# Changes to a nanobody against an archaeal PIN domain-containing protein

The target was a PIN domain-containing protein from Archaea.

Target sequence: MIEFVLDSYAIIEFLKGNKKFEKYFDEGKSVTTKLQMAEVYFNVLRDFGELMAEYDYDSLIGFEHPLSDETIKGAMRKRLELKQKGKDISYADAIGYQLSLDLKAKFITGDNEFRDLENVIFIK

Starting nanobody, numbered sequentially along the chain: EVQLVESGGGLVQPGGSLRLSCAASGRTENIKVMGWYRQAPGKGRELVAGILTRTGYTGYADSVKGRFTISRDNAKNTLYLQMNSLRPEDTAVYYCAFTDSLFFSLPSDNFDYWGQGTLVTVSS

Predicted complex (target, then binder):
């Protein structure tokens, strides 16, 4: 049973050795999307080079959850709704959050824009 | 477990070439990354080149890109580093390192298995 959807911040902090995130990294319980994987690849590539980015991306394949059209469209409706309430959420975060709602899993994030939202475990 | 033995180091003039070998023994079937690190006197270890075993992707530090080539011979369980156009700043102890870790921890030389090192000196 999927319990957690990981945002890119959570993945990057885990990669940096932040122990607060360790319990959320379980292939049987935790997923992310290709959009978060893209953000992680970019961050590691920028700061640590191609080999590390390739390795970490390859390891994230085991955590990938496919995205349905319904999830993508729902995420964009949710993003618009949140923007109208003054929250500026990236496309990737909106999609990850919507996936967590669709799976009845918790969205693991360090982004303050999500702090007050349902279904979120905020870790900084 | 896995034992690694480097060879091929030595004294070489600037512009010269050397080929390093890393003979691996033990249980290598789960190794995900094979790499070469180097450590100059008074400095930390830095990643020079690596291969991802699943995809065959090779990556290089910017300082050696175009001059060094990593390769492996799976039948002989041996990793190679061909070093061309050597410069005095390439002087270092070179280490072979393998890991079976799921993720490449950042920032890190956090590989599971290390050789004892082989010295390369580039001097006129």
């Amino acid at each position: 049973m999927i319990e957690f959807v990981l945002d890119s911040y959570a993945i990057i902090e885990f990669l940096k050795g932040n122990k607060k995130f360790e319990k959320y990294f379980d292939e049987g319980k935790s997923v992310t999307t290709k959009l978060q994987m893209a953000e992680v690849y970019f961050n590691v590539l920028r700061d640590f080079g191609e080999l590390m980015a390739e390795y970490d991306y390859d390891s994230l394949i085991g955590f990938e959850h496919p995205l349905s059209d319904e999830t993508i469209k729902g995420a964009m409706r949710k993003r618009l709704e949140l923007k109208q309430k003054g929250k500026d959420i990236s496309y990737a975060d909106a999609i990850g959050y919507q996936l967590s709602l669709d799976l009845k899993a918790k969205f693991i994030t360090g982004d303050n824009e999500f702090r007050d939202l349902e279904n979120v475990i905020f870790i900084k | 477990e896995v034992q690694l033995v480097e060879s091929g180091g030595g004294l070489v003039q600037p512009g010269g070439s050397l080929r390093l070998s890393c003979a691996a023994s033990g249980r290598t079937e789960n190794i995900k990354v094979m790499g070469w690190y180097r450590q100059a006197p008074g400095k930390g270890r830095e990643l020079v080149a690596g291969i991802l075993t699943r995809t065959g992707y090779t990556g290089y530090a910017d300082s050696v890109k175009g001059r060094f080539t990593i390769s492996r011979d799976n039948a002989k369980n041996t990793l190679y580093l061909q070093m061309n156009s050597l410069r005095p700043e390439d002087t270092a102890v070179y280490y072979c390192a393998f890991t079976d870790s799921l993720f490449f921890s950042l920032p890190s030389d956090n590989f599971d298995y290390w050789g004892q090192g082989t010295l390369v000196t580039v001097s006129s």

All structures and binding effects described here were predicted by computation, not measured at the bench.

1. The first design was Y57Q+L102Q+S108A. In the starting nanobody, Y57 (CDR2) hydrogen-bonded to target E50 and lay against E50, L51 and E54. In CDR3, L102 met target S59 and F63, and S108 grazed target M52. Predicted binding was weaker, so the start remained the parent sequence. Q57 kept only target E54, Q102 traded target F63 for hydrogen bonds to E27 and Y55, and A108 settled against target M52. Lost packing may have outweighed the gains.

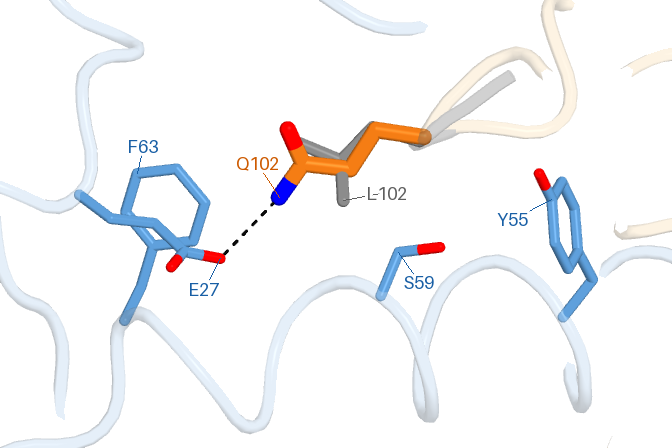
L102Q, with the old side chain gray, the new one orange, and target E27, Y55, S59 and F63 blue. Throughout, dashed lines are the polar contacts of just the one model drawn; only those that persist from model to model count as bonds in the text.

2. Y57Q+L102M+F103M+S105N revisited binder positions 57 and 102. It also replaced F103, which nestled among target F14, L15, S59, L60 and F63, and S105, which brushed target L15. The calculation strongly disfavored it. No reliable pose emerged, so contacts could not explain the result, though losing two aromatic rings was a plausible cause.

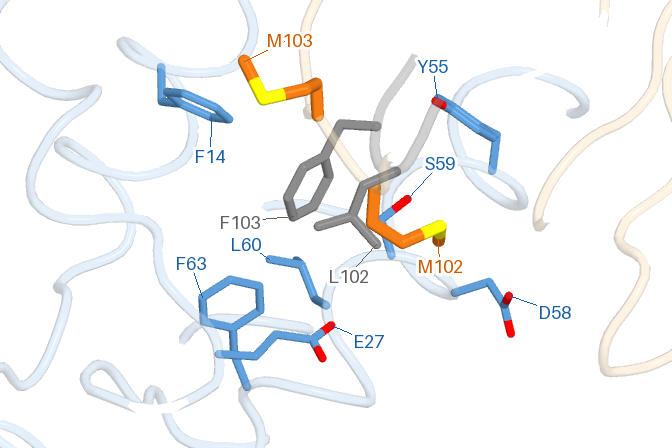
F103M+L102M near target F14, S59, L60 and F63.

3. Next came R54T+Y57N+F104E+S105D. Binder R54 had formed a salt bridge with target D58, while F104 lay against target M52 and Y55 and made a backbone hydrogen bond to D56. Predicted binding was much weaker, and the binder could not be placed with confidence. Added negative charge probably suited this hydrophobic, acid-lined surface poorly.

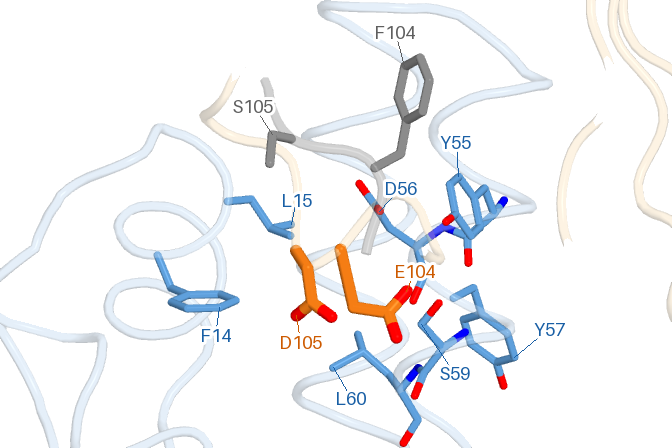
F104E+S105D laid onto the parent's pose, near target F14, L15, Y55 and D56.

4. In V33Q+G59A+S105L, the outgoing V33 (CDR1) had rested on target Y55, while binder G59 and S105 only skimmed target L51 and L15, respectively. This design was predicted to bind more weakly. Its pose was too uncertain to read, but polar glutamine may have been a poor replacement at a hydrophobic contact.

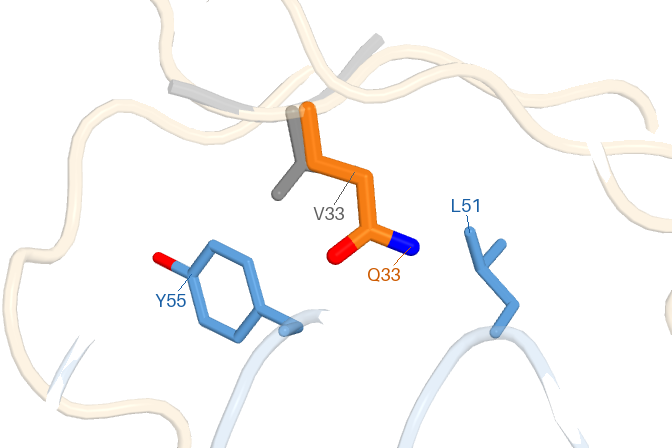
V33Q beside target L51 and Y55.

5. V33L+L102K changed the same valine on target Y55 and the leucine beside target F63. Predicted binding was stronger, and this became the parent sequence. L33 reached target L51 as well as Y55. K102 gave up target F63, kept the backbone hydrogen bond to S59 and formed a salt bridge with E27. Wider hydrophobic contact, the charge pair or both could have helped.

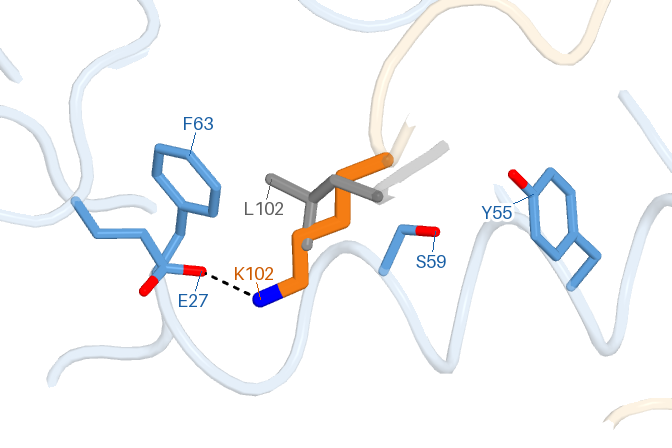
L102K among target E27, Y55, S59 and F63.

6. R54F+F103Y replaced the arginine paired with target D58 and the ring now resting on target F14 and F63. The calculation disfavored the pair. F54 found no lasting contact, whereas Y103 kept both aromatic neighbors. The lost salt bridge was the likelier cost, although the added hydroxyl was not tested alone.

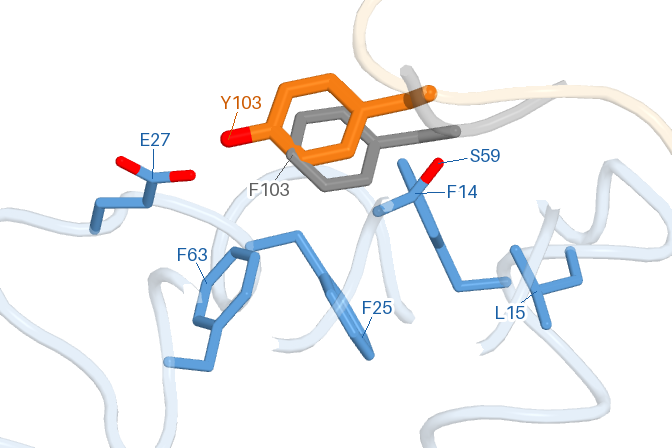
F103Y among target F14, L15, F25 and F63.

7. Before Y57F+S101R+P107D, binder Y57 hydrogen-bonded to target E50 and touched L51 and E54. Binder S101 made a backbone hydrogen bond to target Y55, and P107 had no regular partner. The design was predicted to bind more tightly, and all three changes were carried forward. F57 lay along target E50, L51 and E54, suggesting that the ring mattered more than its hydroxyl. R101 kept the backbone bond, and D107 met target K16, perhaps aided by their opposite charges. Binder K32 also gained a hydrogen bond to target S59, and T99 a contact with target Y55.

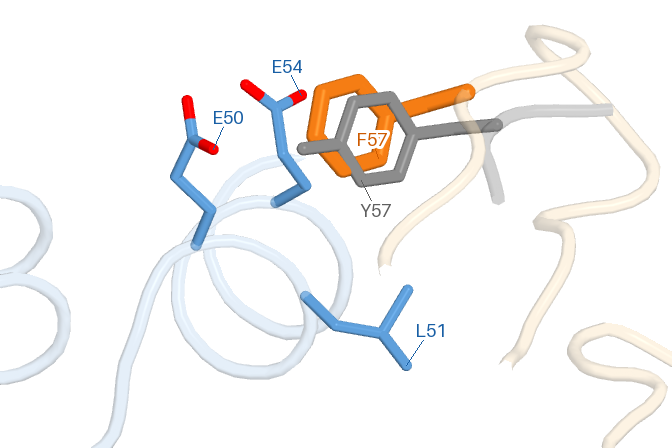
Y57F beside target E50, L51 and E54.

8. L52I+S105T+L106Q+N110F spanned CDR2 and CDR3. Binder L52 had touched target E54 and Y55, S105 and L106 both hydrogen-bonded to the target L15 backbone, and N110 had no stable contact. L106 also lay against target L15, K16, V44 and F48. The calculation favored this design, making it the parent sequence. I52 added target L51, and F110 covered target M52 and Y55. Q106 lost only target V44, while T105 lost its hydrogen bond. Nearby, binder L33 gained target M52, F104 exchanged target Y55 for F48, and the recent K32 and T99 contacts disappeared. Fuller coverage of the hydrophobic helix face probably outweighed the losses.

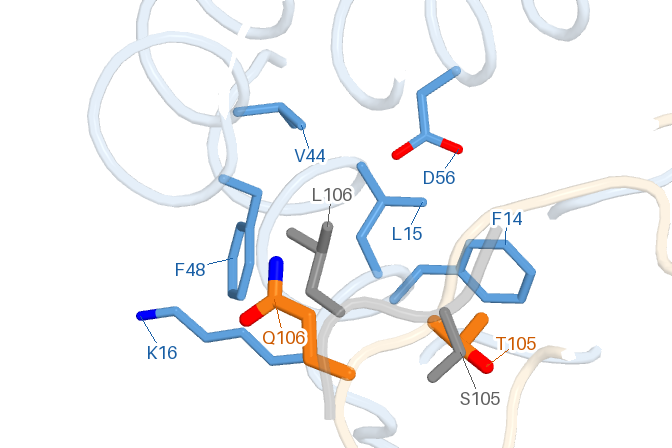
L106Q+S105T near target L15, K16, V44 and F48.

9. I52M+R54H+F110M altered the isoleucine on target L51, E54 and Y55, the arginine at target D58, and the ring over target M52 and Y55. Predicted binding was weaker. Binder M52 extended to target D58, but H54 made no persistent contact, and both M110 and L33 lacked target M52. The longer reach apparently could not repay the missing salt bridge and packing.

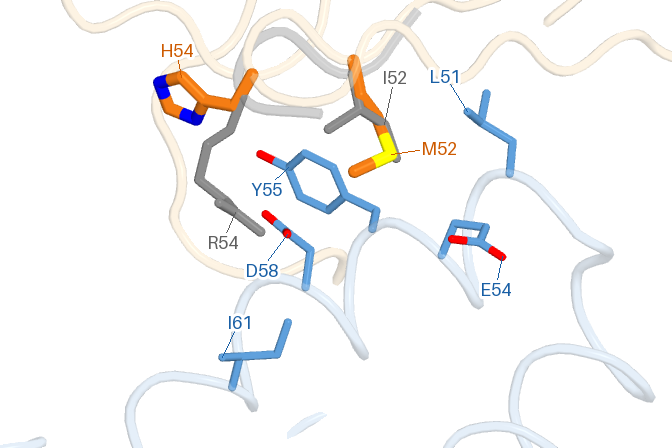
I52M+R54H near target L51, E54, Y55 and D58.

10. I52F+T55S+G59M changed that isoleucine again, along with binder T55 and G59, which grazed target D58 and L51, respectively. It was predicted to bind much more weakly. F52 kept the same neighbors, S55 had none, and M59 reached target E50 and L51. Despite some gains elsewhere, binder L33 lost target M52, F57 lost target L51, and Q106 lost its backbone bond to target L15. Extra bulk in CDR2 may have shifted the binder.

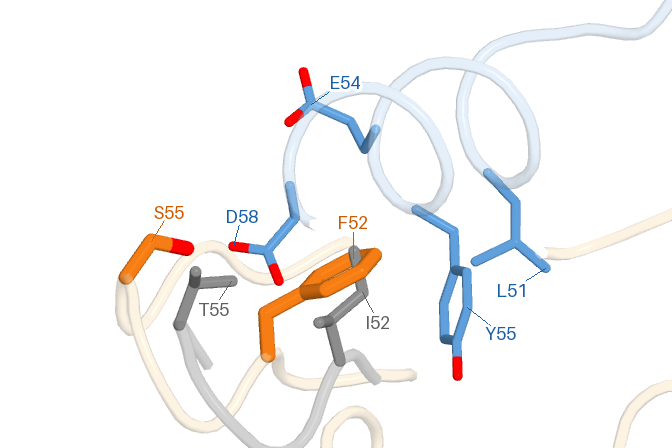
I52F+T55S near target L51, E54, Y55 and D58.

11. T55H+K102S+F104K+Q106S combined a change beside target D58 with three in CDR3. There, K102 had paired with target E27, F104 had met target F48, M52 and D56, and Q106 had held target L15, K16 and F48. The calculation strongly disfavored it. H55 hydrogen-bonded to target D58, but S102 kept only its backbone bond, and K104 and S106 hardly reached the target. Losing so much of the CDR3 grip likely dominated.

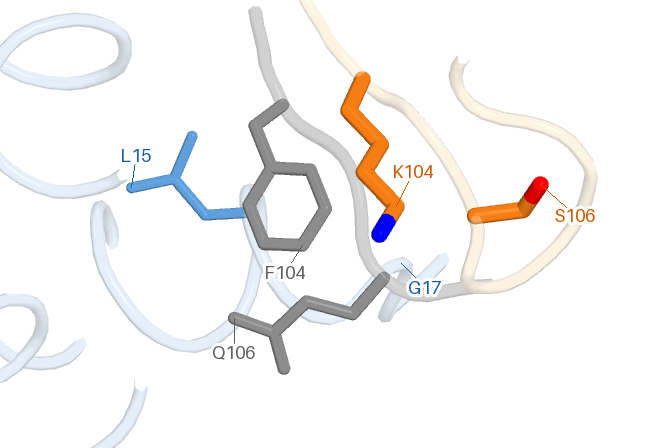
F104K+Q106S near target L15 and G17, with the old binder laid onto the new pose.

12. F57W+F104Y enlarged two binder rings, the first on target E50, L51 and E54, the second on target F48 and M52. Predicted binding weakened. W57 kept its neighbors, but Y104 lay by target F14 and G17, hydrogen-bonding to E22 instead of D56. The hydroxyl may have been unwelcome at the former hydrophobic site, though tryptophan could also have contributed.

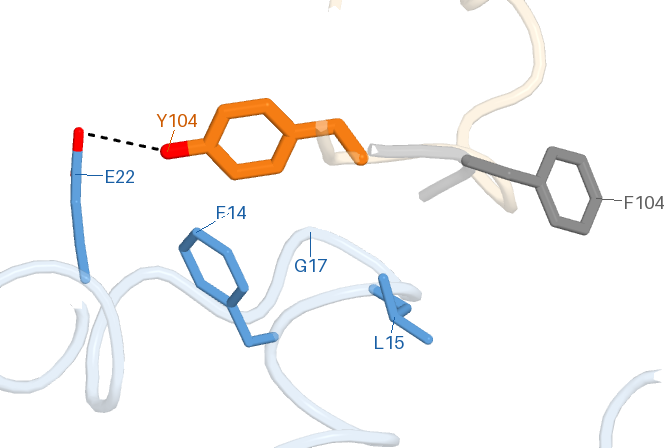
F104Y near target F14, G17 and E22, with the old binder laid onto the new pose.

13. N30S+K32R lay in CDR1, where N30 had no consistent partner and K32 leaned on target Y55. Predicted binding was essentially unchanged, and the parent sequence was kept. S30 stayed disengaged, while R32 added hydrogen bonds to target Y55 and S59. These may have merely replaced bonds to water.

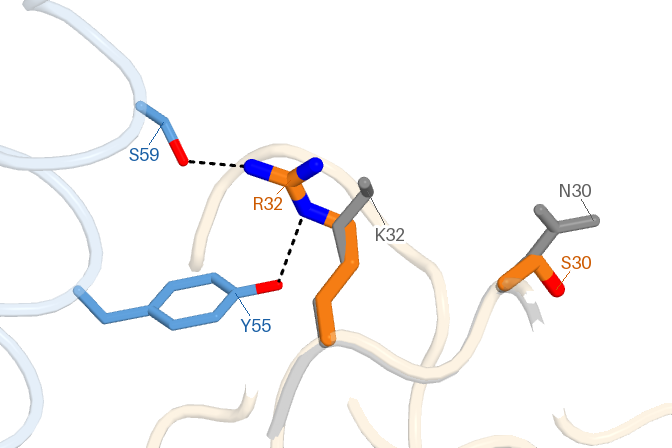
K32R+N30S with target Y55 and S59.

14. L33Y+I52L+T99A+F104L surrounded one target helix. Binder L33 had covered target L51, M52 and Y55, I52 and more faintly T99 had also met Y55, and F104 had rested on target F48 and M52. Predicted binding was far weaker. Y33 lost target M52, L52 lost target L51, and L104 swapped target F48 for Y55, which binder F110 no longer reached. Shape seemed to matter here, beyond hydrophobicity alone.

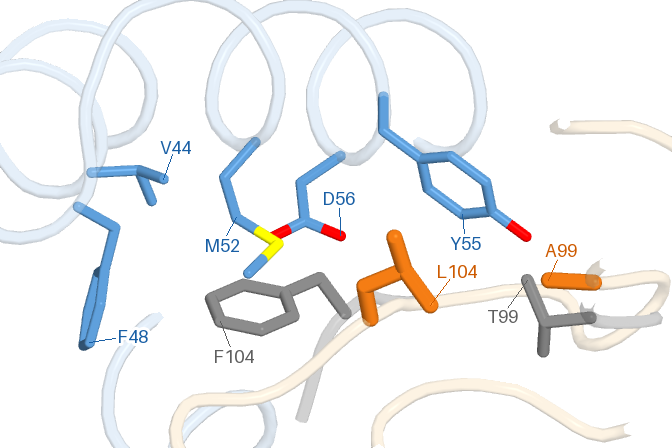
F104L+T99A near target F48, M52, Y55 and D56.

15. G50I+I52H+T55N+F111M replaced binder I52 and three residues that only brushed the target: G50 at L51, T55 at D58 and F111 at M52. The calculation disfavored it heavily and gave no trustworthy pose. Crowding at binder position 50 and a polar ring at 52 were possible causes, without contacts to confirm either.

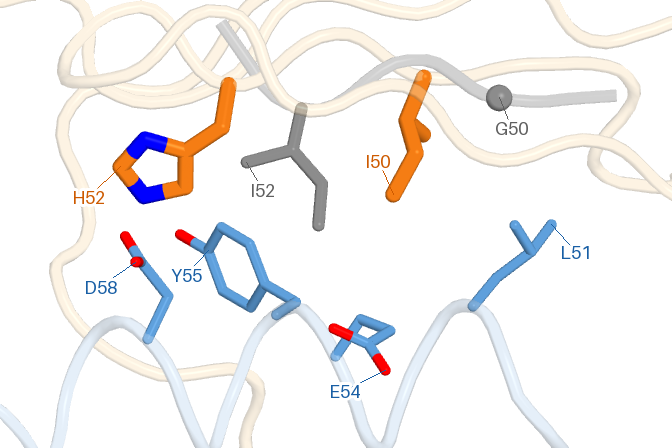
I52H+G50I near target L51, E54, Y55 and D58.

16. I52V+T105D+D107R shortened the isoleucine and altered CDR3 charges, where T105 had skimmed target F14 and L15 and D107 now lay against target G17. This design was predicted to bind more weakly. V52 retained only target Y55, D105 grazed target L15, and R107 had no lasting contact. Valine was probably too short, although the charge changes may have shared the blame.

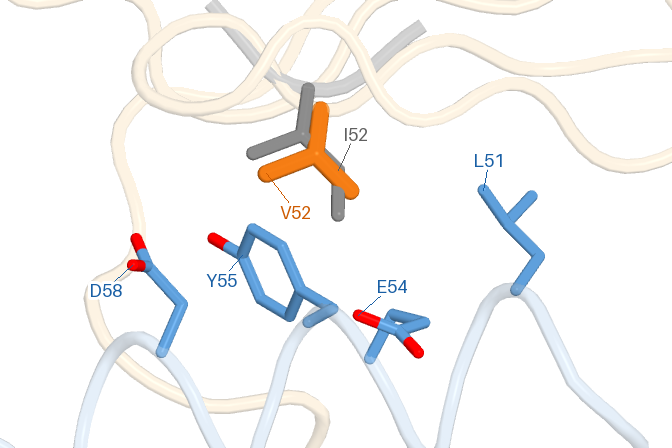
I52V beside target L51, E54, Y55 and D58.

The best overall was design 8, carrying V33L+L52I+Y57F+S101R+L102K+S105T+L106Q+P107D+N110F. Its predicted binding was far stronger than that of the start, and its interface was modelled with confidence.

Final sequence: EVQLVESGGGLVQPGGSLRLSCAASGRTENIKLMGWYRQAPGKGRELVAGIITRTGFTGYADSVKGRFTISRDNAKNTLYLQMNSLRPEDTAVYYCAFTDRKFFTQDSDFFDYWGQGTLVTVSS

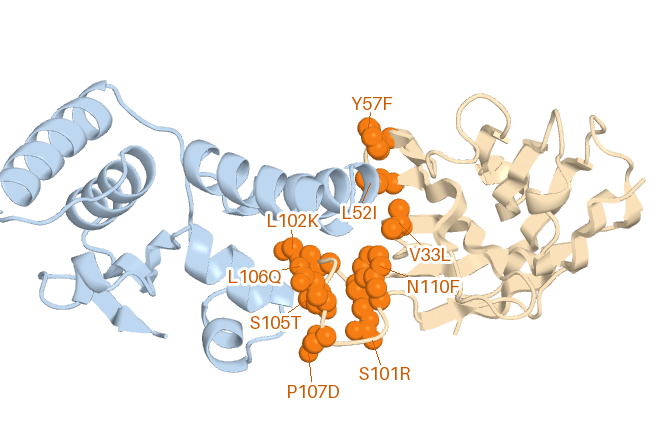
The whole final complex, with the target pale blue, the binder pale orange and the changed side chains as orange spheres.

The predictions favored close hydrophobic coverage of target L51, M52 and Y55, supplied by medium aliphatic side chains at binder 33 and 52 (leucine and isoleucine) and phenylalanines at 57 and 110. They also favored phenylalanine at binder 103, against target F14, L15, L60 and F63, and at 104, against target F48 and M52. Around these, positive binder R54 and K102 paired with target D58 and E27, while binder 101, 102, 104 and 106 anchored CDR3 through backbone hydrogen bonds.

The calculation disfavored designs that removed those rings or salt bridges, put charge or a hydroxyl at binder 104, filled in the glycines at 50 or 59, or made 52 smaller, aromatic or polar. Extra hydrogen bonds from binder 32 brought no clear predicted gain. Because every design combined changes, each single-position preference remained an inference.